# Nanobody replacements against a PTS EIIB type-4 domain

The nanobody covered a mostly helical patch of its target, a PTS EIIB type-4 domain-containing protein from Bacillota. Aromatic and aliphatic side chains lay beside acidic ones on this surface, with loops contributing further polar groups.

Target sequence: MKNVFVRIDDRLLHGQVVVSWIPYLRAKEVVIADDEYANDEFISELIKSSGPEGVIVHVKTIDETAAYLSDDNQNKILVLLRSIEGIKKLIKKTKISSINIGGVGAAQGRKRYYNSIHLSDDELNILNDIANDNIYVEIRILPKDKAIIIKGN

Starting nanobody: QVQLVESGGGLVQAGGSLRLSCAASGFTFGPYYMAWFRRAPGKEREFVAYIDGDDGSTEYTDSVKGRFTISRDHAKNTVSLQMNSLRPEDTAVYYCAKAIYVDNPWRVYWGQGTRVTVSA

The two are predicted to dock like this:
Amino acid sequence: MKNVFVRIDDRLLHGQVVVSWIPYLRAKEVVIADDEYANDEFISELIKSSGPEGVIVHVKTIDETAAYLSDDNQNKILVLLRSIEGIKKLIKKTKISSINIGGVGAAQGRKRYYNSIHLSDDELNILNDIANDNIYVEIRILPKDKAIIIKGN
Amino acid sequence: QVQLVESGGGLVQAGGSLRLSCAASGFTFGPYYMAWFRRAPGKEREFVAYIDGDDGSTEYTDSVKGRFTISRDHAKNTVSLQMNSLRPEDTAVYYCAKAIYVDNPWRVYWGQGTRVTVSA
Repeated sequence: MKNVFVRIDDRLLHGQVVVSWIPYLRAKEVVIADDEYANDEFISELIKSSGPEGVIVHVKTIDETAAYLSDDNQNKILVLLRSIEGIKKLIKKTKISSINIGGVGAAQGRKRYYNSIHLSDDELNILNDIANDNIYVEIRILPKDKAIIIKGN
Repeated sequence: QVQLVESGGGLVQAGGSLRLSCAASGFTFGPYYMAWFRRAPGKEREFVAYIDGDDGSTEYTDSVKGRFTISRDHAKNTVSLQMNSLRPEDTAVYYCAKAIYVDNPWRVYWGQGTRVTVSA
């Protein structure tokens, strides 16, 4: 999966992603993988229009994303998901070798895990299960940050 | 609760003009967009135009660029679609929509639609 970078960011496509991650990855495509937004004609149109010049923004369901990533003719793709639950569904449908955790803010049932990253016990269990399946799981908010690796249990 | 009521639909000959209006009731605070979508007979609903509620920037689907103009009236809390040089393929039910951003996610409200028929 050398052309696909998968990131969990609860703000999806926002300024920090636009000015740092997209240039760092040299991404030509962004896929917003979200079942709610993909099924809303207006929200999906707004998101598609919000990308920087020269970058194609798609809004797709998780299933559509899995199918899209199976096509070998794709260039460098940044995949954004809102939640750890969403990535669990994606992994069942397609082979993912690594996951970046970049934005999971404070919410009911979550505890601060590292810096601004907050996780519930269930979310941490999901990440540990993913790491136990030999998927590289890192916390890294900005490309320049040192990665914190979730190694499993 | 936001309610949207469209008006201004009707029958018009090709080459003619029509102005649609959408009155929004219910106050919302924060960033928002308003839009027009349309559904032609036997087709899925498609995007026509939107306007940013804050800076007034607009976006149009290619088939209406140069012919349709979306605008807003702050005082009346309305959005309008001026449709010029109408073609039979513009025949559709036109829907007004408002999208507001509330702590991720967006919320979207839809009107019931107004029918536009363009005769040859």

All structures and binding changes were computed rather than measured, and reflect how a model judged each variant's predicted interface. Residues are numbered sequentially along each chain, not by an antibody scheme.

At the start, all three CDRs met the target, mainly at Tyr37, Phe42, Ile43, Leu46 and Ser49. In the binder's framework, Phe37 lay against target Glu41 and Phe42, Arg45 formed a salt bridge with Glu41, and Phe47 rested on Glu45.

## Round 1: V108S

V108S in CDR3 was predicted to weaken binding greatly. Valine had rested against target Phe42 and Ile43, and with the smaller, polar serine the model could not place the binder reliably. Lost nonpolar contact may have mattered in this particular sequence, though no dependable structure showed it. The starting design remained the incumbent.

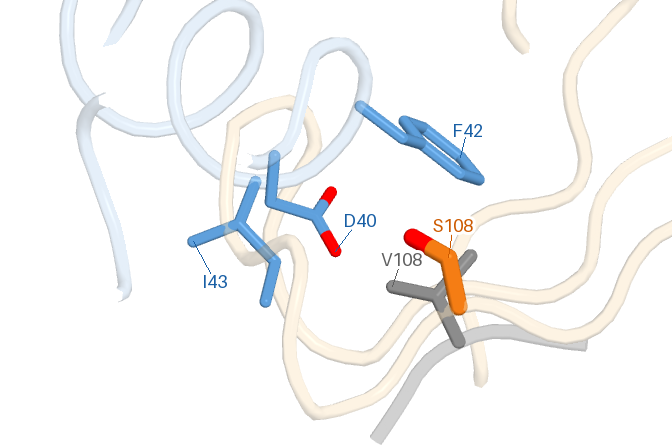
V108S is overlaid on the earlier pose, with the old side chain gray, the new one orange, and target Asp40, Phe42 and Ile43 blue. Throughout, dashed lines are the polar contacts of just the one model drawn; the text counts only contacts that most of the models share.

## Round 2: V108K

The V108K variant was far less likely to bind, by the model, and was dropped. Lysine put a long, charged chain where valine had met target Phe42 and Ile43. No convincing complex emerged, perhaps because the space could not accommodate that length or a buried charge.

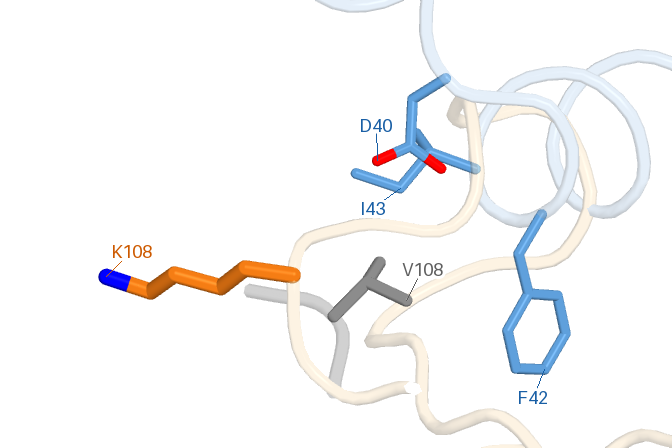
V108K is laid onto the earlier pose beside target Asp40, Phe42 and Ile43.

## Round 3: A99L

Predicted binding was sharply reduced by A99L in CDR3, so alanine stayed. Its methyl group had touched target Phe42, whereas leucine left the binding geometry uncertain. The extra carbons probably took up room needed by the target's ring.

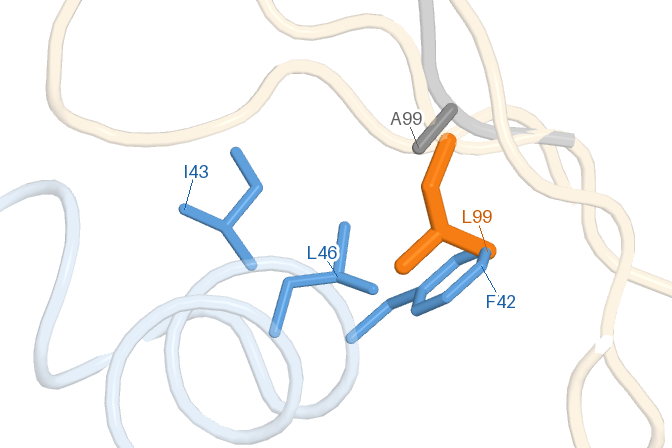
A99L is superimposed on the earlier pose with target Phe42, Ile43 and Leu46.

## Round 4: A35Y

A35Y in CDR1 was expected to give a much weaker binder and was not kept. Binder Ala35 had also lain against target Phe42. Although aromatic rings can pack well together, the tyrosine variant had no trustworthy docking, suggesting that a second ring did not fit.

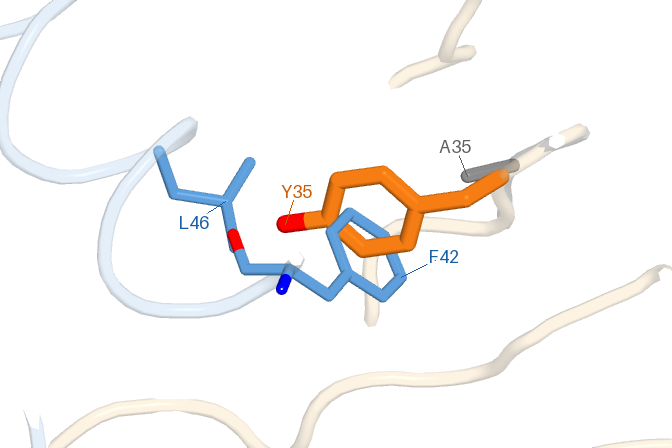
A35Y appears on the earlier pose near target Phe42 and Leu46.

## Round 5: A97M

The CDR3 replacement A97M was predicted to be very harmful, and the incumbent stood. Ala97 was another binder alanine in contact with target Phe42, and methionine gave no settled arrangement. Even a flexible hydrophobic chain seemed too large, as though these alanines lined a recess for the ring.

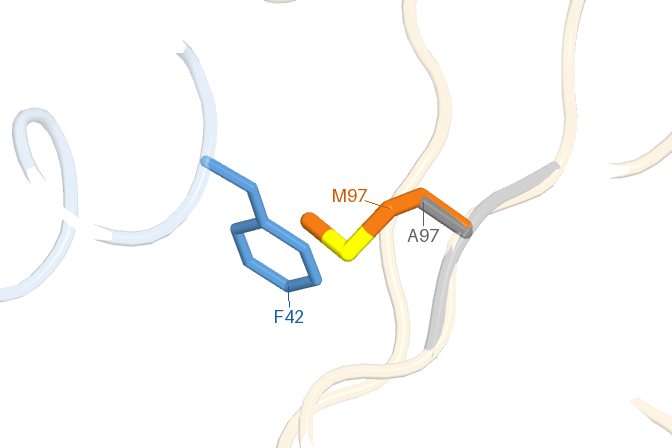
A97M is placed on the earlier pose next to target Phe42.

## Round 6: P105T

P105T in CDR3 was predicted to strengthen binding, and the variant became the incumbent. Proline had leaned against target Tyr37, while threonine made a hydrogen bond to it. Elsewhere, binder Tyr50 gained a hydrogen bond to target Ser49, and binder Asn104 lost its bond to the backbone of target Asp10. Threonine both adds a hydroxyl and frees the backbone from proline's ring, so the benefit may have come from polar contacts, a resettled loop or both.

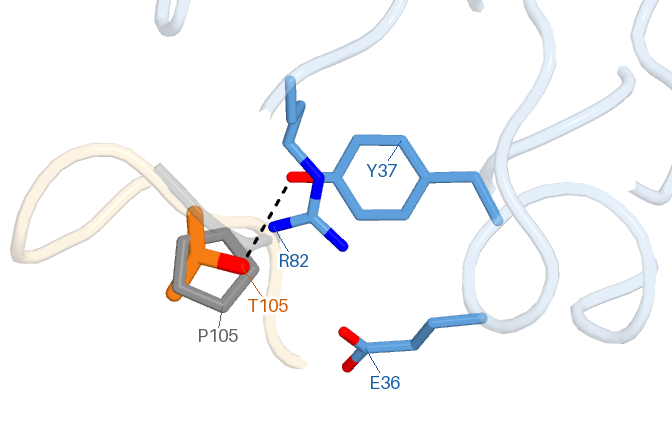
P105T is shown with target Glu36, Tyr37 and Arg82.

## Round 7: V108W

With V108W, the new incumbent became far less likely to bind, by the model, so valine was retained. Its contacts with target Phe42 and Ile43 gave way to an unresolved interface. Tryptophan offered ample hydrophobic surface but was probably too bulky so close to the helix.

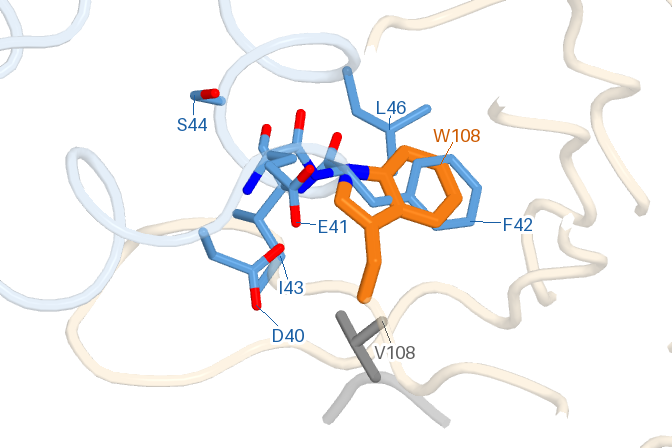
V108W is overlaid on the earlier pose among target Asp40, Glu41, Phe42, Ile43, Ser44 and Leu46.

## Round 8: W106V

W106V in CDR3 greatly reduced predicted binding and was set aside. In the incumbent, the tryptophan had spanned target Tyr37 and Ile43. With valine the model found no reliable placement, which suggested that a hydrophobic residue here also needed the reach and breadth of the indole ring.

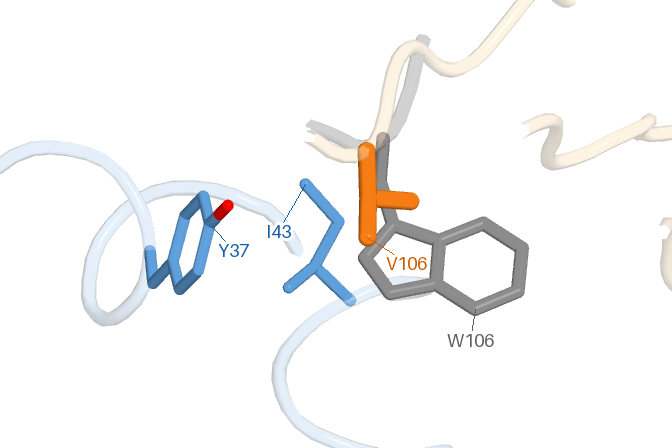
W106V is shown beside target Tyr37 and Ile43.

## Round 9: A35V

A35V was predicted to weaken binding severely, leaving the incumbent in place. Alanine had fitted against target Phe42, but the valine variant could not be docked with confidence. Valine is a far smaller step up than tyrosine, so this position apparently had very little spare room.

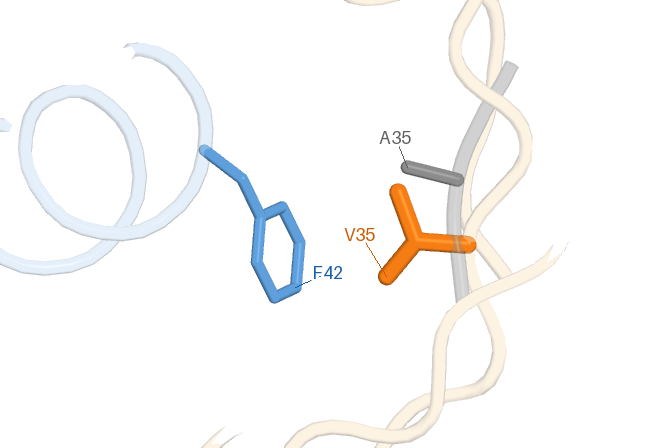
A35V is drawn with target Phe42.

## Round 10: N104Q

Predicted binding was essentially unchanged by N104Q in CDR3. Asparagine had only grazed target Tyr37, and the longer glutamine merely brushed Asp10, Tyr37 and Arg82. Neither amide was firmly engaged, which plausibly explained the tie. The incumbent kept Asn104.

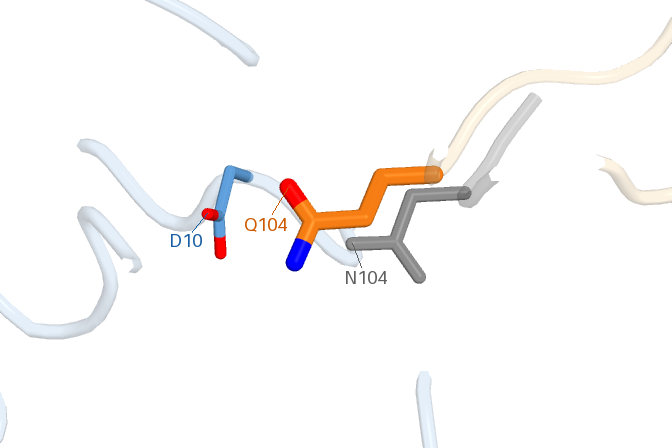
N104Q is shown near target Asp10.

## Round 11: A99L

A99L, now in the design carrying Thr105, was again predicted to be very harmful and was discarded. As before, exchanging the alanine next to target Phe42 left no credible complex. The change further along CDR3 had apparently made no room for leucine.

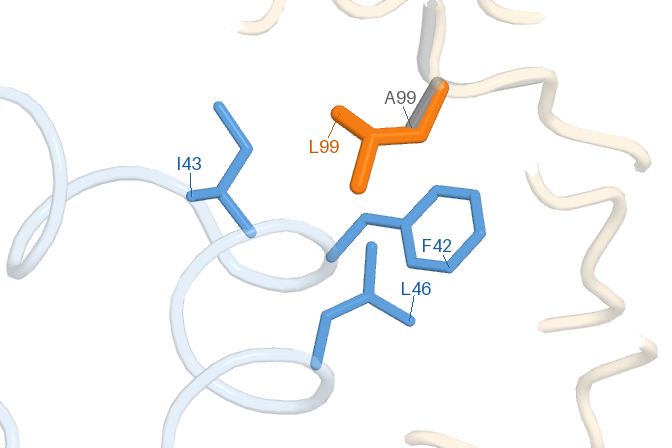
A99L is laid onto the earlier pose beside target Phe42, Ile43 and Leu46.

## Round 12: V108S

V108S, now in the design carrying Thr105, was expected to give a much stronger binder and was carried forward. Valine had contacted target Phe42 and Ile43. Serine kept the Ile43 contact and hydrogen-bonded to Asp40, a target loop residue whose carboxylate suits a small hydroxyl donor. Binder framework residue Trp110 came to rest on Phe42, possibly compensating for valine, while binder Thr105 lost its hydrogen bond to target Tyr37.

The same replacement had fared very badly in round 1, and the two backgrounds differed only by P105T. A loop without that proline may have been freer to position the serine, although the contacts did not establish this mechanism.

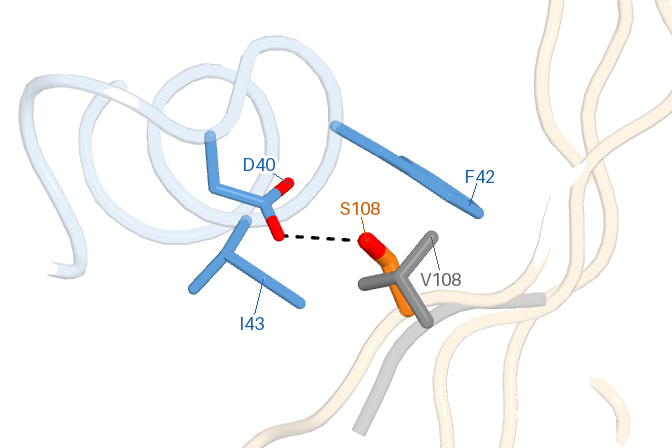
V108S is shown with target Asp40, Phe42 and Ile43.

## Round 13: W106S

By the model, W106S made the nanobody much less likely to bind, and it was not adopted. Tryptophan had covered target Tyr37 and Ile43 and made a backbone hydrogen bond to Tyr37. Serine could in principle preserve a backbone bond, yet no dependable complex remained. Together with the valine result, this pointed to the large ring as the important feature.

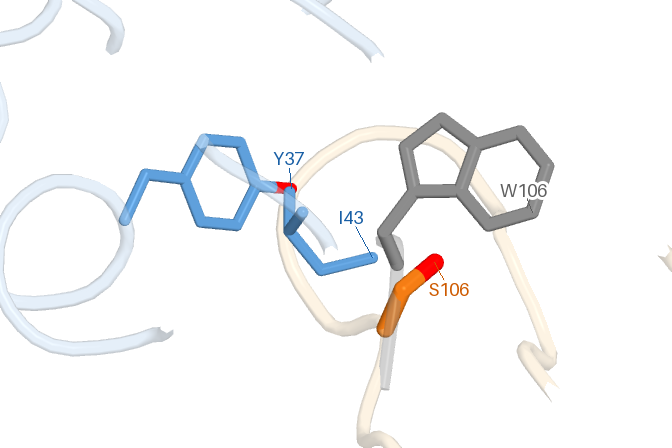
W106S is drawn beside target Tyr37 and Ile43.

## Round 14: Y50L

Y50L in CDR2 was predicted to be harmless but offered no clear gain, so Tyr50 stayed. Tyrosine had lain against target Phe42 and Leu46 and hydrogen-bonded to Ser49, whereas leucine only skimmed Leu46. Meanwhile, binder Asn104 gained contact with target Arg11, and binder Trp106 with Leu46. These additions may have offset the local losses.

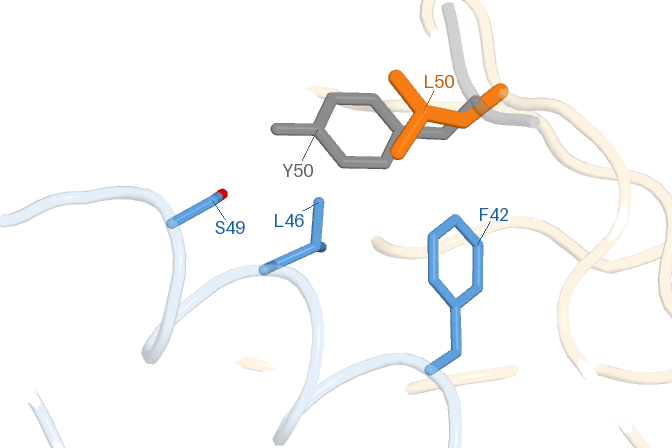
Y50L is shown with target Phe42, Leu46 and Ser49.

## Round 15: A97F

A97F was predicted to weaken binding drastically, and the incumbent was unchanged. Putting a ring where alanine had met target Phe42 left the binder without a well-defined position. As with methionine, crowding was the likeliest cause.

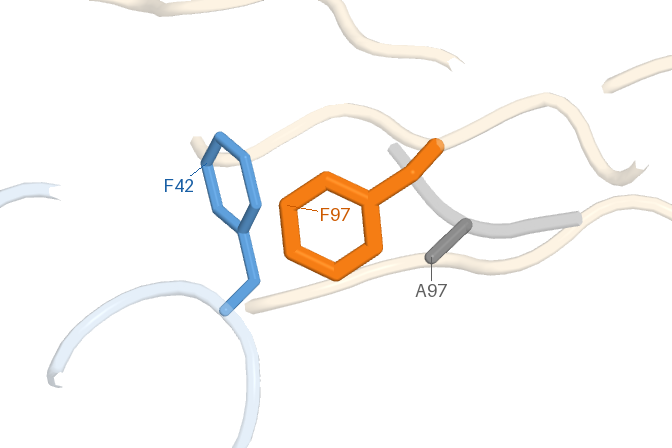
A97F is drawn next to target Phe42.

## Round 16: Y33W

Predicted binding improved with Y33W in CDR1, and the replacement was kept. Like tyrosine, tryptophan lay against target Phe42 and Leu46, where its broader ring may have covered the nonpolar surface more fully. Binder Trp106 also gained contacts with target Leu46 and Ile47, and binder Asn104 with target Arg11, so some of the benefit may have been indirect.

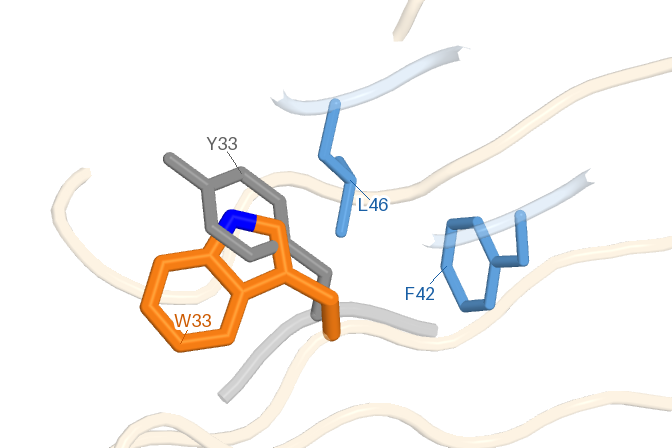
Y33W is shown against target Phe42 and Leu46.

## The final design: Y33W+P105T+V108S

The best design overall carried Y33W+P105T+V108S. It had a confidently modelled interface and was expected to be a much stronger binder than the start.

Final nanobody: QVQLVESGGGLVQAGGSLRLSCAASGFTFGPYWMAWFRRAPGKEREFVAYIDGDDGSTEYTDSVKGRFTISRDHAKNTVSLQMNSLRPEDTAVYYCAKAIYVDNTWRSYWGQGTRVTVSA

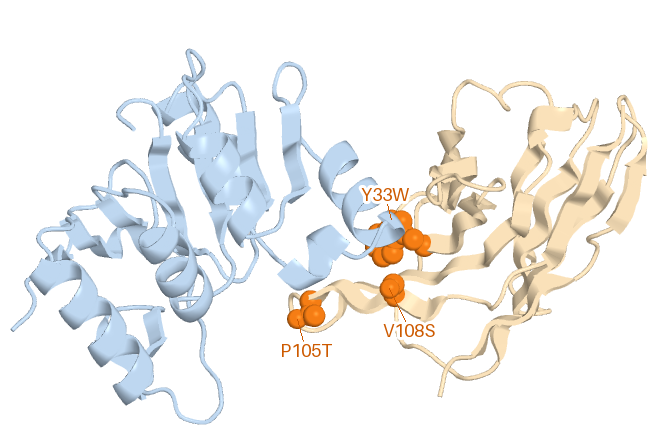
The whole final complex is shown with the target pale blue, the binder pale orange, and the Y33W+P105T+V108S side chains as orange spheres.

## What the predictions favored

The predictions favored a binder that enclosed target Phe42 without crowding it. Binder Ala35, Ala97 and Ala99 appeared to leave room for the ring, while aromatic Trp33, Phe37, Tyr50 and Trp110 surrounded it. Tryptophan was preferred to tyrosine at 33, and Trp106 provided broad coverage of target Tyr37, Ile43, Leu46 and Ile47. Binder positions 50 and 104 were more tolerant, accepting leucine and glutamine respectively.

Polar partners suited the target's acidic residues. Binder Ser108 and Trp110 hydrogen-bonded to target Asp40, and binder Arg45 paired with Glu41, although the framework positions were never varied. Serine at 108 was favored with threonine at 105 and strongly disfavored with proline, so Thr105 and Ser108 belonged together. The replacements to avoid were larger side chains at 35, 97 and 99, small ones at 106, and long or bulky ones at 108.